User: One glutamate near the target's N terminus has four consecutive CDR3 residues of a nanobody gathered around it. The target is a DUF1027 domain-containing protein from the Terrabacteria group.

Target sequence: MIIETEVGSFEIVKNYRDAFDITKFVERYVDVAFDRYTYIVGDMASDILRLRGFSQDPKGVNGYKKIPDYINESCNHNCPFYVLKRIKKEQVKV

Starting nanobody: QVQLQESGGGLVQPGGSLRLSCAASGLTSSIQQMGWFRQAPGKEREFVAMIASNSPSTDYADSVKGRFTISRDNGKNTVYLQMDSLKPEDTAVYYCAAARRFSSLYRRPEKYDSWGQGTQVTVSS

Backbone model:
């Protein structure tokens, strides 16, 4: 599922327990913190939305392969979470 | 290009209910948010409610919270505004609006790309 927002275009890769709320996502999004990341994980571990960026480079310090470990460590017992992948949107002219 | 058509307006007594419908056609898969606005004579168009297309996100103007409910069908081509406990101050032309991009400033009319023609709601004894 593709979402279009003022902070970018994303594919919802995972939406565990219907965690994704587009209004809360856009409100928590900070461009200087997240614009450089291809993946954004949102979790509700503390009943407040927390966003964390992960890069497309799987071997990087914040590589996307670390997402499962992050979820296991941050998201105890069925906490709602989602994974977004940033996409490049090309405009189609009429 | 998205076309919007409202229906369901009319005359109702105070305390009554109405359900407005907004049917979307055209490039409906491009819609990311829909809203209801209203305009009373001599006033500017004001926000009533918003619903996002791909998320359970909704919001309401304070003046209608607890009385109005925005919803959509499973196909997301029709949005509804259930209006309960209507008051004379709810009298206005109600407009449906749609946008191709979600904005946190969804209460602002300029954030919407397409508009319906409006449907009159009159609350009077």
């Amino acid at each position: 599922m593709i979402i279009e927002t003022e902070v970018g275009s994303f594919e919802i890769v995972k939406n565990y327990r219907d965690a994704f709320d587009i209004t809360k996502f856009v409100e928590r999004y900070v461009d200087v913190a997240f614009d450089r990341y291809t993946y954004i994980v949102g979790d509700m571990a503390s009943d407040i939305l927390r966003l964390r960026g992960f890069s497309q480079d799987p071997k990087g310090v914040n590589g996307y392969k670390k997402i499962p470990d992050y979820i296991n460590e941050s998201c105890n017992h069925n906490c709602p979470f989602y994974v977004l992948k940033r996409i490049k949107k090309e405009q189609v002219k009429v | 290009q998205v076309q919007l058509q409202e229906s369901g307006g009319g005359l109702v007594q105070p305390g009554g209910s109405l359900r407005l419908s907004c049917a979307a056609s055209g490039l409906t898969s491009s819609i990311q948010q829909m809203g209801w606005f209203r305009q009373a004579p001599g006033k500017e168009r004001e926000f009533v409610a918003m619903i996002a297309s791909n998320s359970p996100s909704t919001d309401y103007a304070d003046s209608v919270k607890g009385r109005f409910t925005i919803s959509r069908d499973n196909g997301k081509n029709t949005v509804y505004l259930q209006m309960d406990s209507l008051k004379p101050e709810d009298t206005a032309v109600y407009y449906c609006a749609a946008a191709r991009r979600f904005s946190s400033l969804y209460r602002r009319p300029e954030k919407y790309d397409s508009w319906g023609q409006g449907t009159q709601v009159t609350v009077s004894s």

What am I looking at?

Reply: That glutamate is target E6, numbering sequentially along each chain. The nanobody's CDR3 runs along target E4 to E6, while its CDR2 lies against target D21 to T23. All structures and binding effects here come from computational prediction, not laboratory measurement.

User: In the nanobody's CDR2, S55 touches target I22 and hydrogen-bonds to its backbone. In CDR3, A99 has no steady contact and S104 hydrogen-bonds to target E6. What's S55G+A99S+S104K likely to do to binding?

Reply: Likely enhance it, so this becomes the working design. K104 keeps a backbone hydrogen bond to target E6 and reaches V26. G55 only grazes target F20 and D21, and S99 makes no steady contact. The nanobody's N54 moves from target M1 to F20 and I22, pairing backbones with I22. Lysine's reach and glycine's flexibility may both help, but this variant can't separate them.

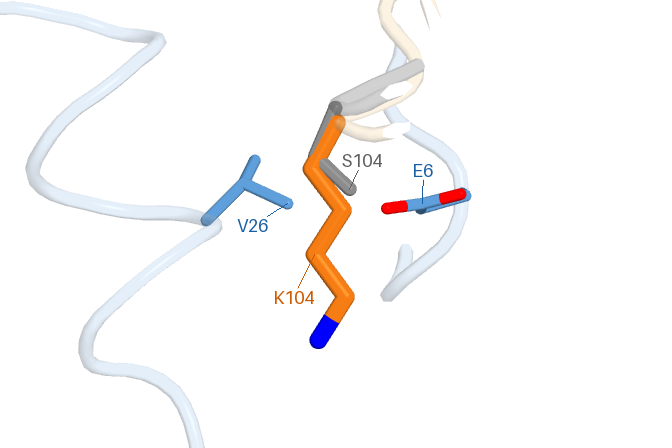
S104K beside target E6 and V26, with the old side chain gray, the new one orange and target residues blue. These views use one predicted model apiece and draw its polar contacts as dashes; the discussion ignores those that don't recur across predictions.

User: Y106 in CDR3 has no steady target contact. Characterise the binding outcome of Y106D.

Reply: Greatly impaired binding is predicted, and the complex can't be modelled with confidence. Contacts don't explain it; the tyrosine may support the loop's shape.

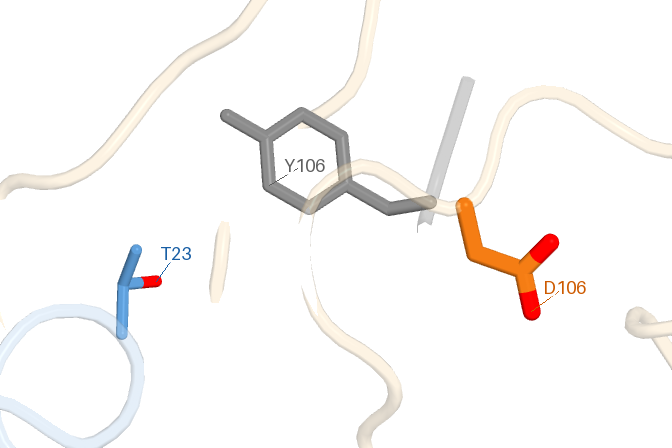
Y106D with target T23.

User: K104 rests on target V26 and bonds to E6 through its backbone. How would K104A change the interaction?

Reply: It would be expected to weaken it. No reliable placement emerges. Alanine retains the backbone group, which suggests that lysine's length or charge matters.

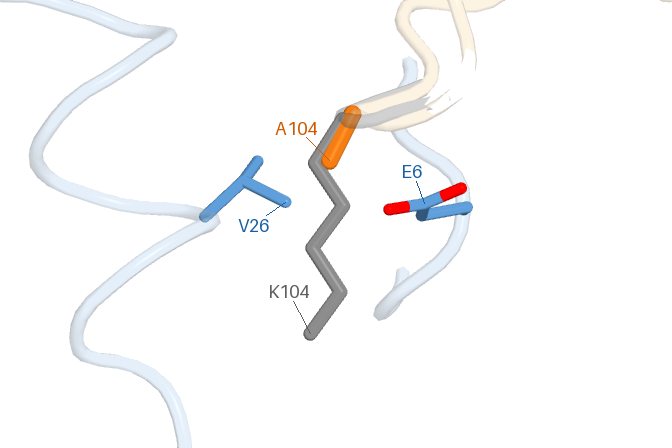
K104A with target E6 and V26.

User: R100 in CDR3 only brushes target E4. Suppose R100K goes in: what happens to binding?

Reply: Predicted binding stays about where it is, so R100 remains. Lysine keeps both the positive charge and the marginal contact.

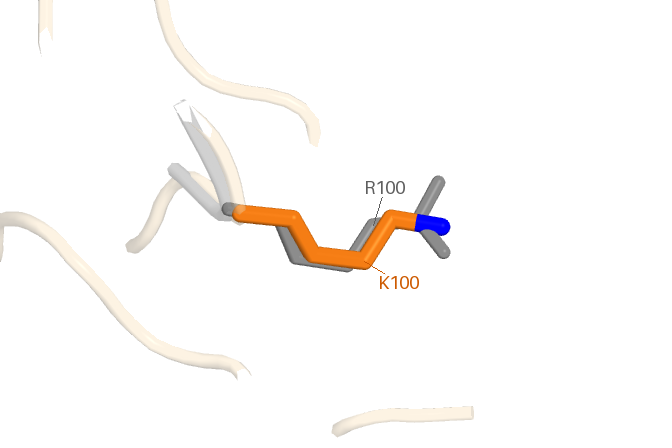
R100K, with no target residue close enough to draw.

User: L105 in CDR3 makes no lasting contact with the target. Does L105A leave binding unchanged?

Reply: No, predicted binding goes up, and A105 joins the working design. It makes no lasting contact either, so the interface offers no explanation. A smaller side chain might let the loop settle more easily.

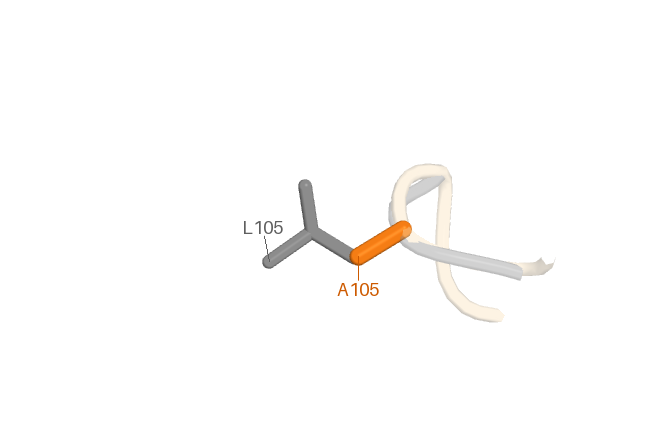
L105A, with no target residue near enough to show.

User: A52 in CDR2 lightly touches target I22 and T23. Where does the A52F variant land relative to the working design?

Reply: Far below it in the predictions. The ring lies against target F20 and I22, but the nanobody's N54 loses both, including its backbone bond, and returns to target M1. The added bulk appears to displace a better-placed neighbour.

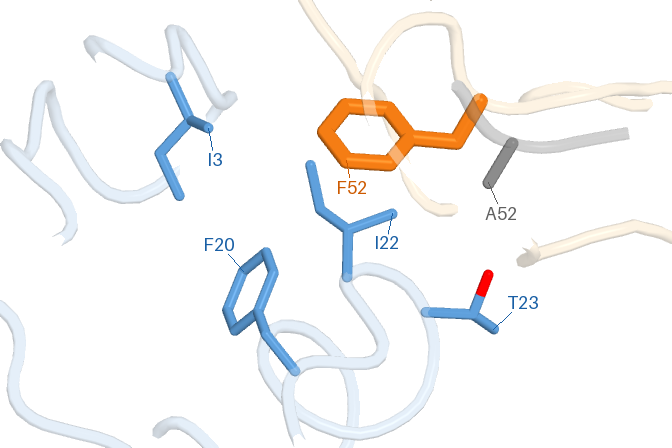
A52F with target I3, F20, I22 and T23.

User: N54 in CDR2 sits against target F20 and I22, pairing backbones with I22. What's N54D likely to do?

Reply: Likely diminish binding. Aspartate still touches target I22 and bonds to its backbone, but brings a negative charge close to target D21. Repulsion may explain why the nanobody's P56 and S57 also lose contacts.

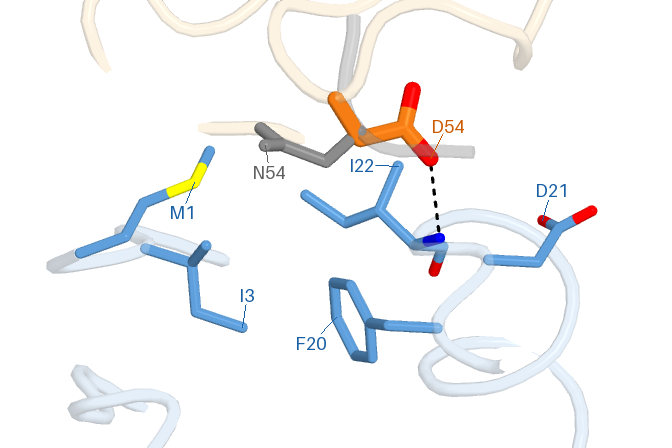
N54D with target M1, I3, F20, D21 and I22.

User: S103 in CDR3 hydrogen-bonds to target E6. Characterise the outcome of S103P.

Reply: Severely impaired predicted binding, with no dependable model of the complex. Proline has neither a hydroxyl nor a backbone NH to offer the glutamate, and its ring may also distort the loop.

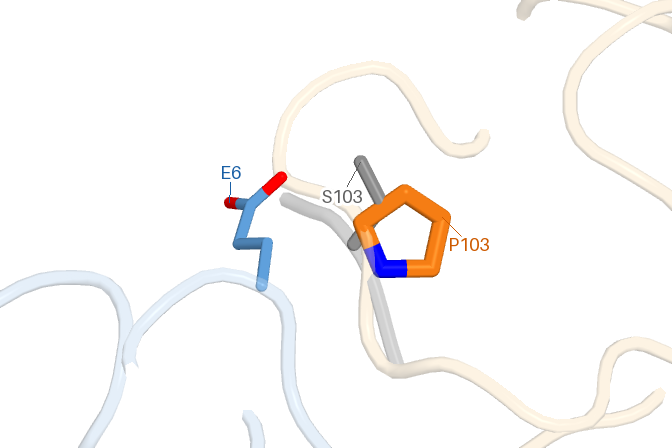
S103P with target E6, the variant laid onto the earlier design's pose.

User: A52 grazes target I22 and T23, N54 holds target F20 and I22, and Y106 has no steady contact. How would A52Y+N54I+Y106R change the interaction?

Reply: It would weaken it greatly, by prediction, and the nanobody's placement becomes uncertain. Crowding at position 52 and losing Y106 are both plausible causes, but no single replacement can be blamed.

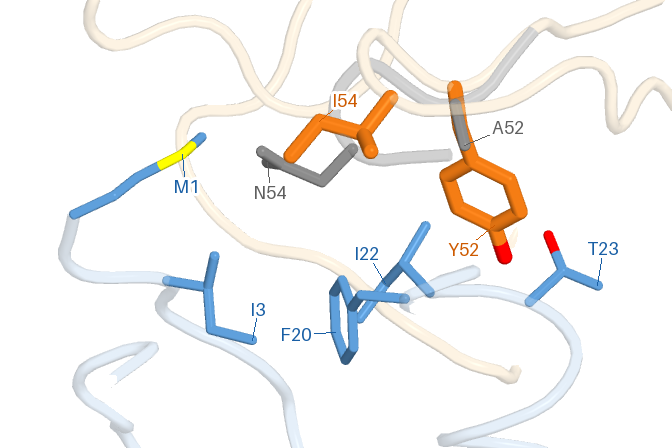
N54I and A52Y with target M1, I3, F20, I22 and T23.

User: P56 in CDR2 lies against target D21. With P56Q, what happens to binding?

Reply: Predicted binding decreases. Glutamine only skims target D18, and the nanobody's N54 loses target F20 and its backbone bond to I22. Proline's rigidity probably holds this turn in shape.

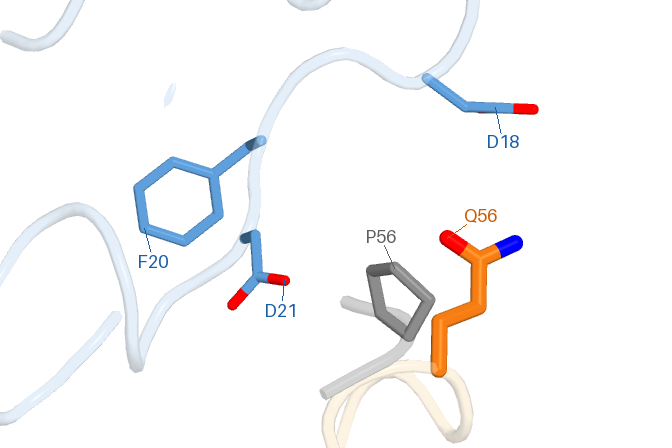
P56Q with target D18, F20 and D21.

User: Q32 in CDR1 touches target E4 and hydrogen-bonds to its backbone. Does Q32T leave binding unchanged?

Reply: No, modelled binding goes up, and the working design takes T32. Threonine gives up target E4 and settles against I22. Its short, branched side chain may suit that hydrophobic surface well enough to outweigh the lost bond.

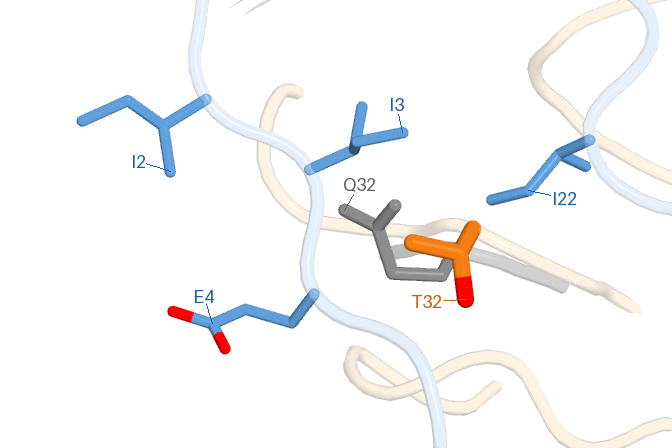
Q32T with target I2, I3, E4 and I22.

User: N54 still has its contacts with target F20 and I22. Where does N54Y land relative to the working design?

Reply: Above it in predicted binding, so Y54 is carried forward. It preserves the backbone pairing with target I22 and spreads across M1, I3, I12, F20 and I22. The nanobody's G55 and S57 gain backbone hydrogen bonds to target F20 and D21, respectively. An uncharged ring seems to cover this hydrophobic patch and steady CDR2, without aspartate's charge conflict.

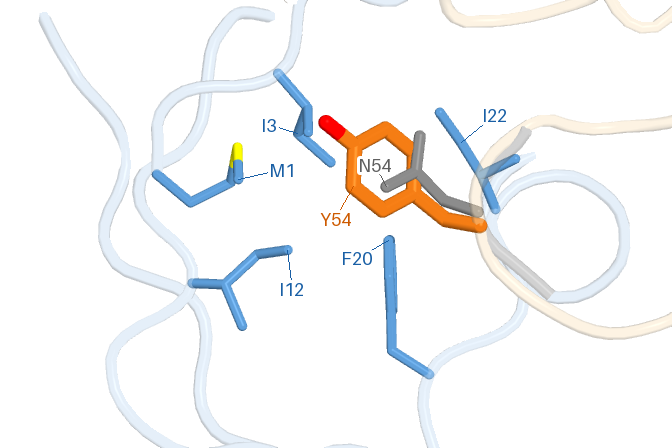
N54Y with target M1, I3, I12, F20 and I22.

User: Back to S103 and its hydrogen bond to target E6. What's S103I likely to do to binding?

Reply: Likely diminish it. Isoleucine touches target E6, but the hydrogen bond is gone. Taken with the proline variant, this suggests the carboxylate needs a donor here.

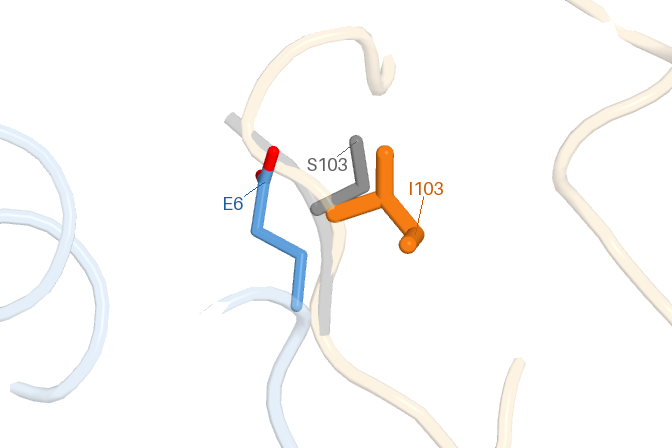
S103I with target E6.

User: S57 in CDR2 bonds to target D21 through both backbone and side chain, and touches T23. Characterise the outcome of S57N.

Reply: Impaired binding is expected. Asparagine hydrogen-bonds to target T23 instead, and the nanobody's P56 also leaves target D21. The longer side chain probably can't reproduce serine's close fit to that aspartate.

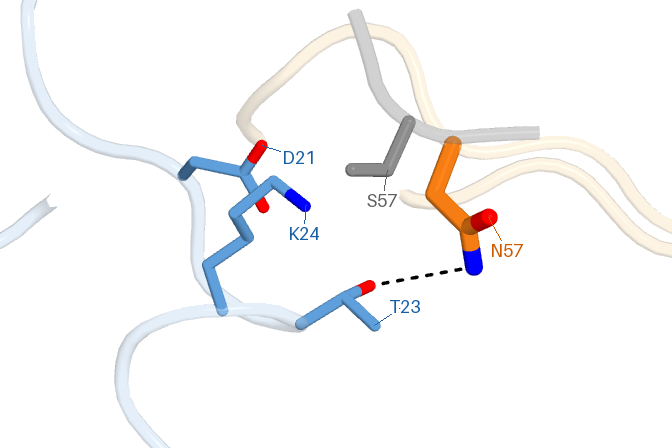
S57N with target D21, T23 and K24.

User: F102 in CDR3 pairs backbones with target E4 and E6, and nestles among T5, I22, T23 and V26. How would F102W change the interaction?

Reply: It would likely weaken it. Tryptophan touches the same four residues, but loses the backbone bond to target E6, while the nanobody's P56 and S57 let go of target D21. The larger ring appears to push both loops out of position.

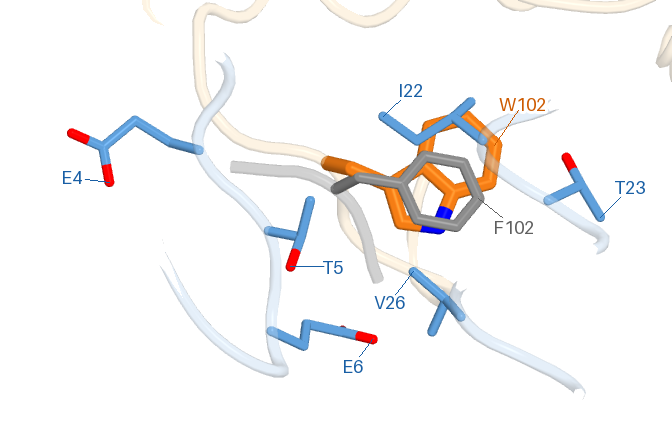
F102W with target E4, T5, E6, I22, T23 and V26.

User: R100 still just brushes target E4. If R100K goes into the current working design, what happens?

Reply: Predicted binding stays roughly level, and R100 is kept. Lysine now forms a salt bridge with target E4, while the nanobody's S57 loses its backbone bond to target D21. These may offset each other, or the salt bridge may simply be worth little.

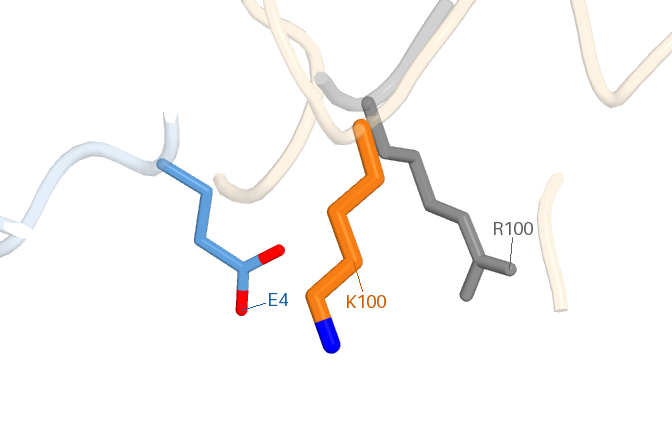
R100K with target E4.

User: Does R100L, at that same glancing contact with target E4, leave binding unchanged?

Reply: Yes, about unchanged in the model, so the working design stands. Leucine also scarcely reaches target E4, suggesting that positive charge here is dispensable.

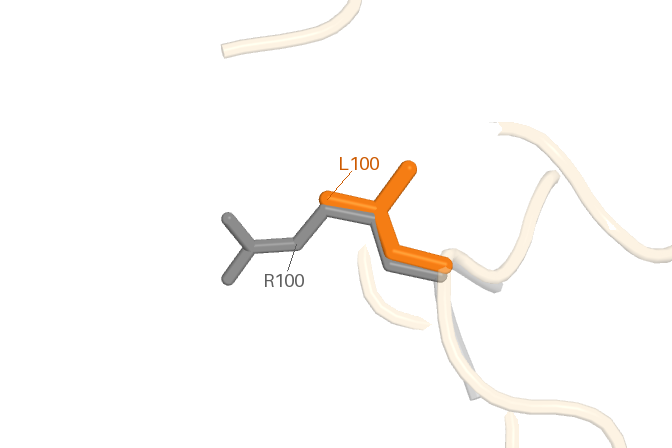
R100L, with no target residue within drawing range.

User: A52 remains in light contact with target I22 and T23. Where does A52Y alone land?

Reply: Far below the working design, by prediction. Tyrosine presses on both residues, but the nanobody's P56 and S57 lose their hold on target D21, and new contacts elsewhere don't compensate. As with phenylalanine, there seems to be no room for a ring without disturbing CDR2.

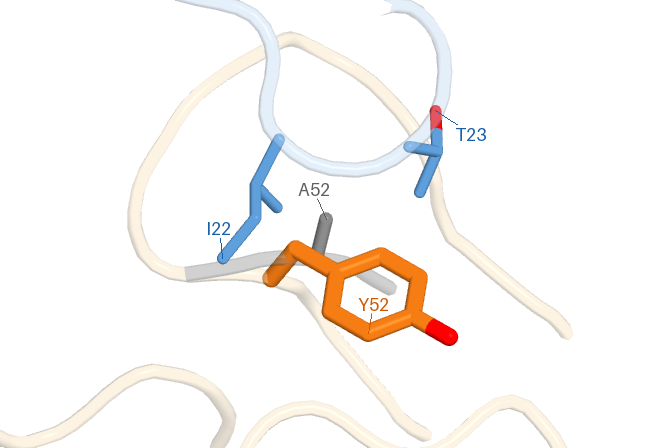
A52Y with target I22 and T23.

User: K104 has its backbone bond to target E6 and its contact with V26. What's K104S, restoring the starting residue, likely to do?

Reply: Likely diminish binding sharply. The nanobody shifts, S104 has no steady contact, and S57 loses its backbone bond to target D21. Serine bonds to target E6 in the starting design, yet here it falls short, as alanine does. Lysine's reach to target V26, or its charge near E6, probably helps anchor the loop.

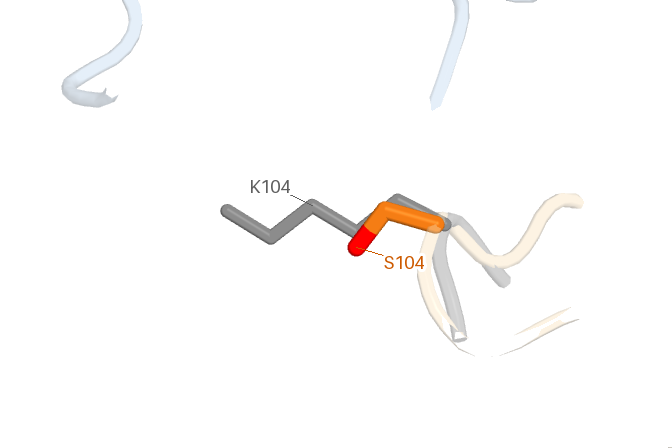
K104S, with the old binder laid onto the new pose and no target residue close enough to draw.

User: Which design comes out best overall?

Reply: The one carrying Q32T+N54Y+S55G+A99S+S104K+L105A. It is predicted to bind far better than the start, and its interface is modelled with confidence.

Final sequence: QVQLQESGGGLVQPGGSLRLSCAASGLTSSITQMGWFRQAPGKEREFVAMIASYGPSTDYADSVKGRFTISRDNGKNTVYLQMDSLKPEDTAVYYCAASRRFSKAYRRPEKYDSWGQGTQVTVSS

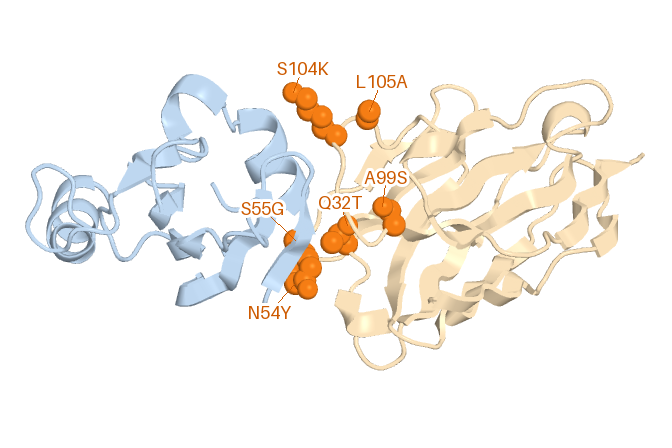
The whole final complex, target pale blue and binder pale orange, with side chains that differ from the start as orange spheres.

User: So what does this target want from a binder?

Reply: The predictions favor two anchors. In CDR3, F102 pairs with the backbone of target E4 and E6 and fits its ring among T5, I22, T23 and V26. Beside it, R101 lies along target E4 to E6, S103 supplies a small donor for E6, and the long, positive K104 reaches V26.

In CDR2, they favor aromatic Y54 over the target's hydrophobic patch of M1, I3, I12, F20 and I22, followed by a compact G55, P56, S57 turn against target F20 and D21. CDR1 adds a short T32 against target I22. Away from direct contact, alanine is preferred to leucine at 105, while position 100 tolerates arginine, lysine or leucine.

They disfavor rings at nanobody position 52, negative charge at 54 or 106, glutamine at 56, asparagine at 57, tryptophan at 102, nonpolar residues at 103 and short side chains at 104. Extra contact seems to help only when the surrounding hydrogen bonds survive it.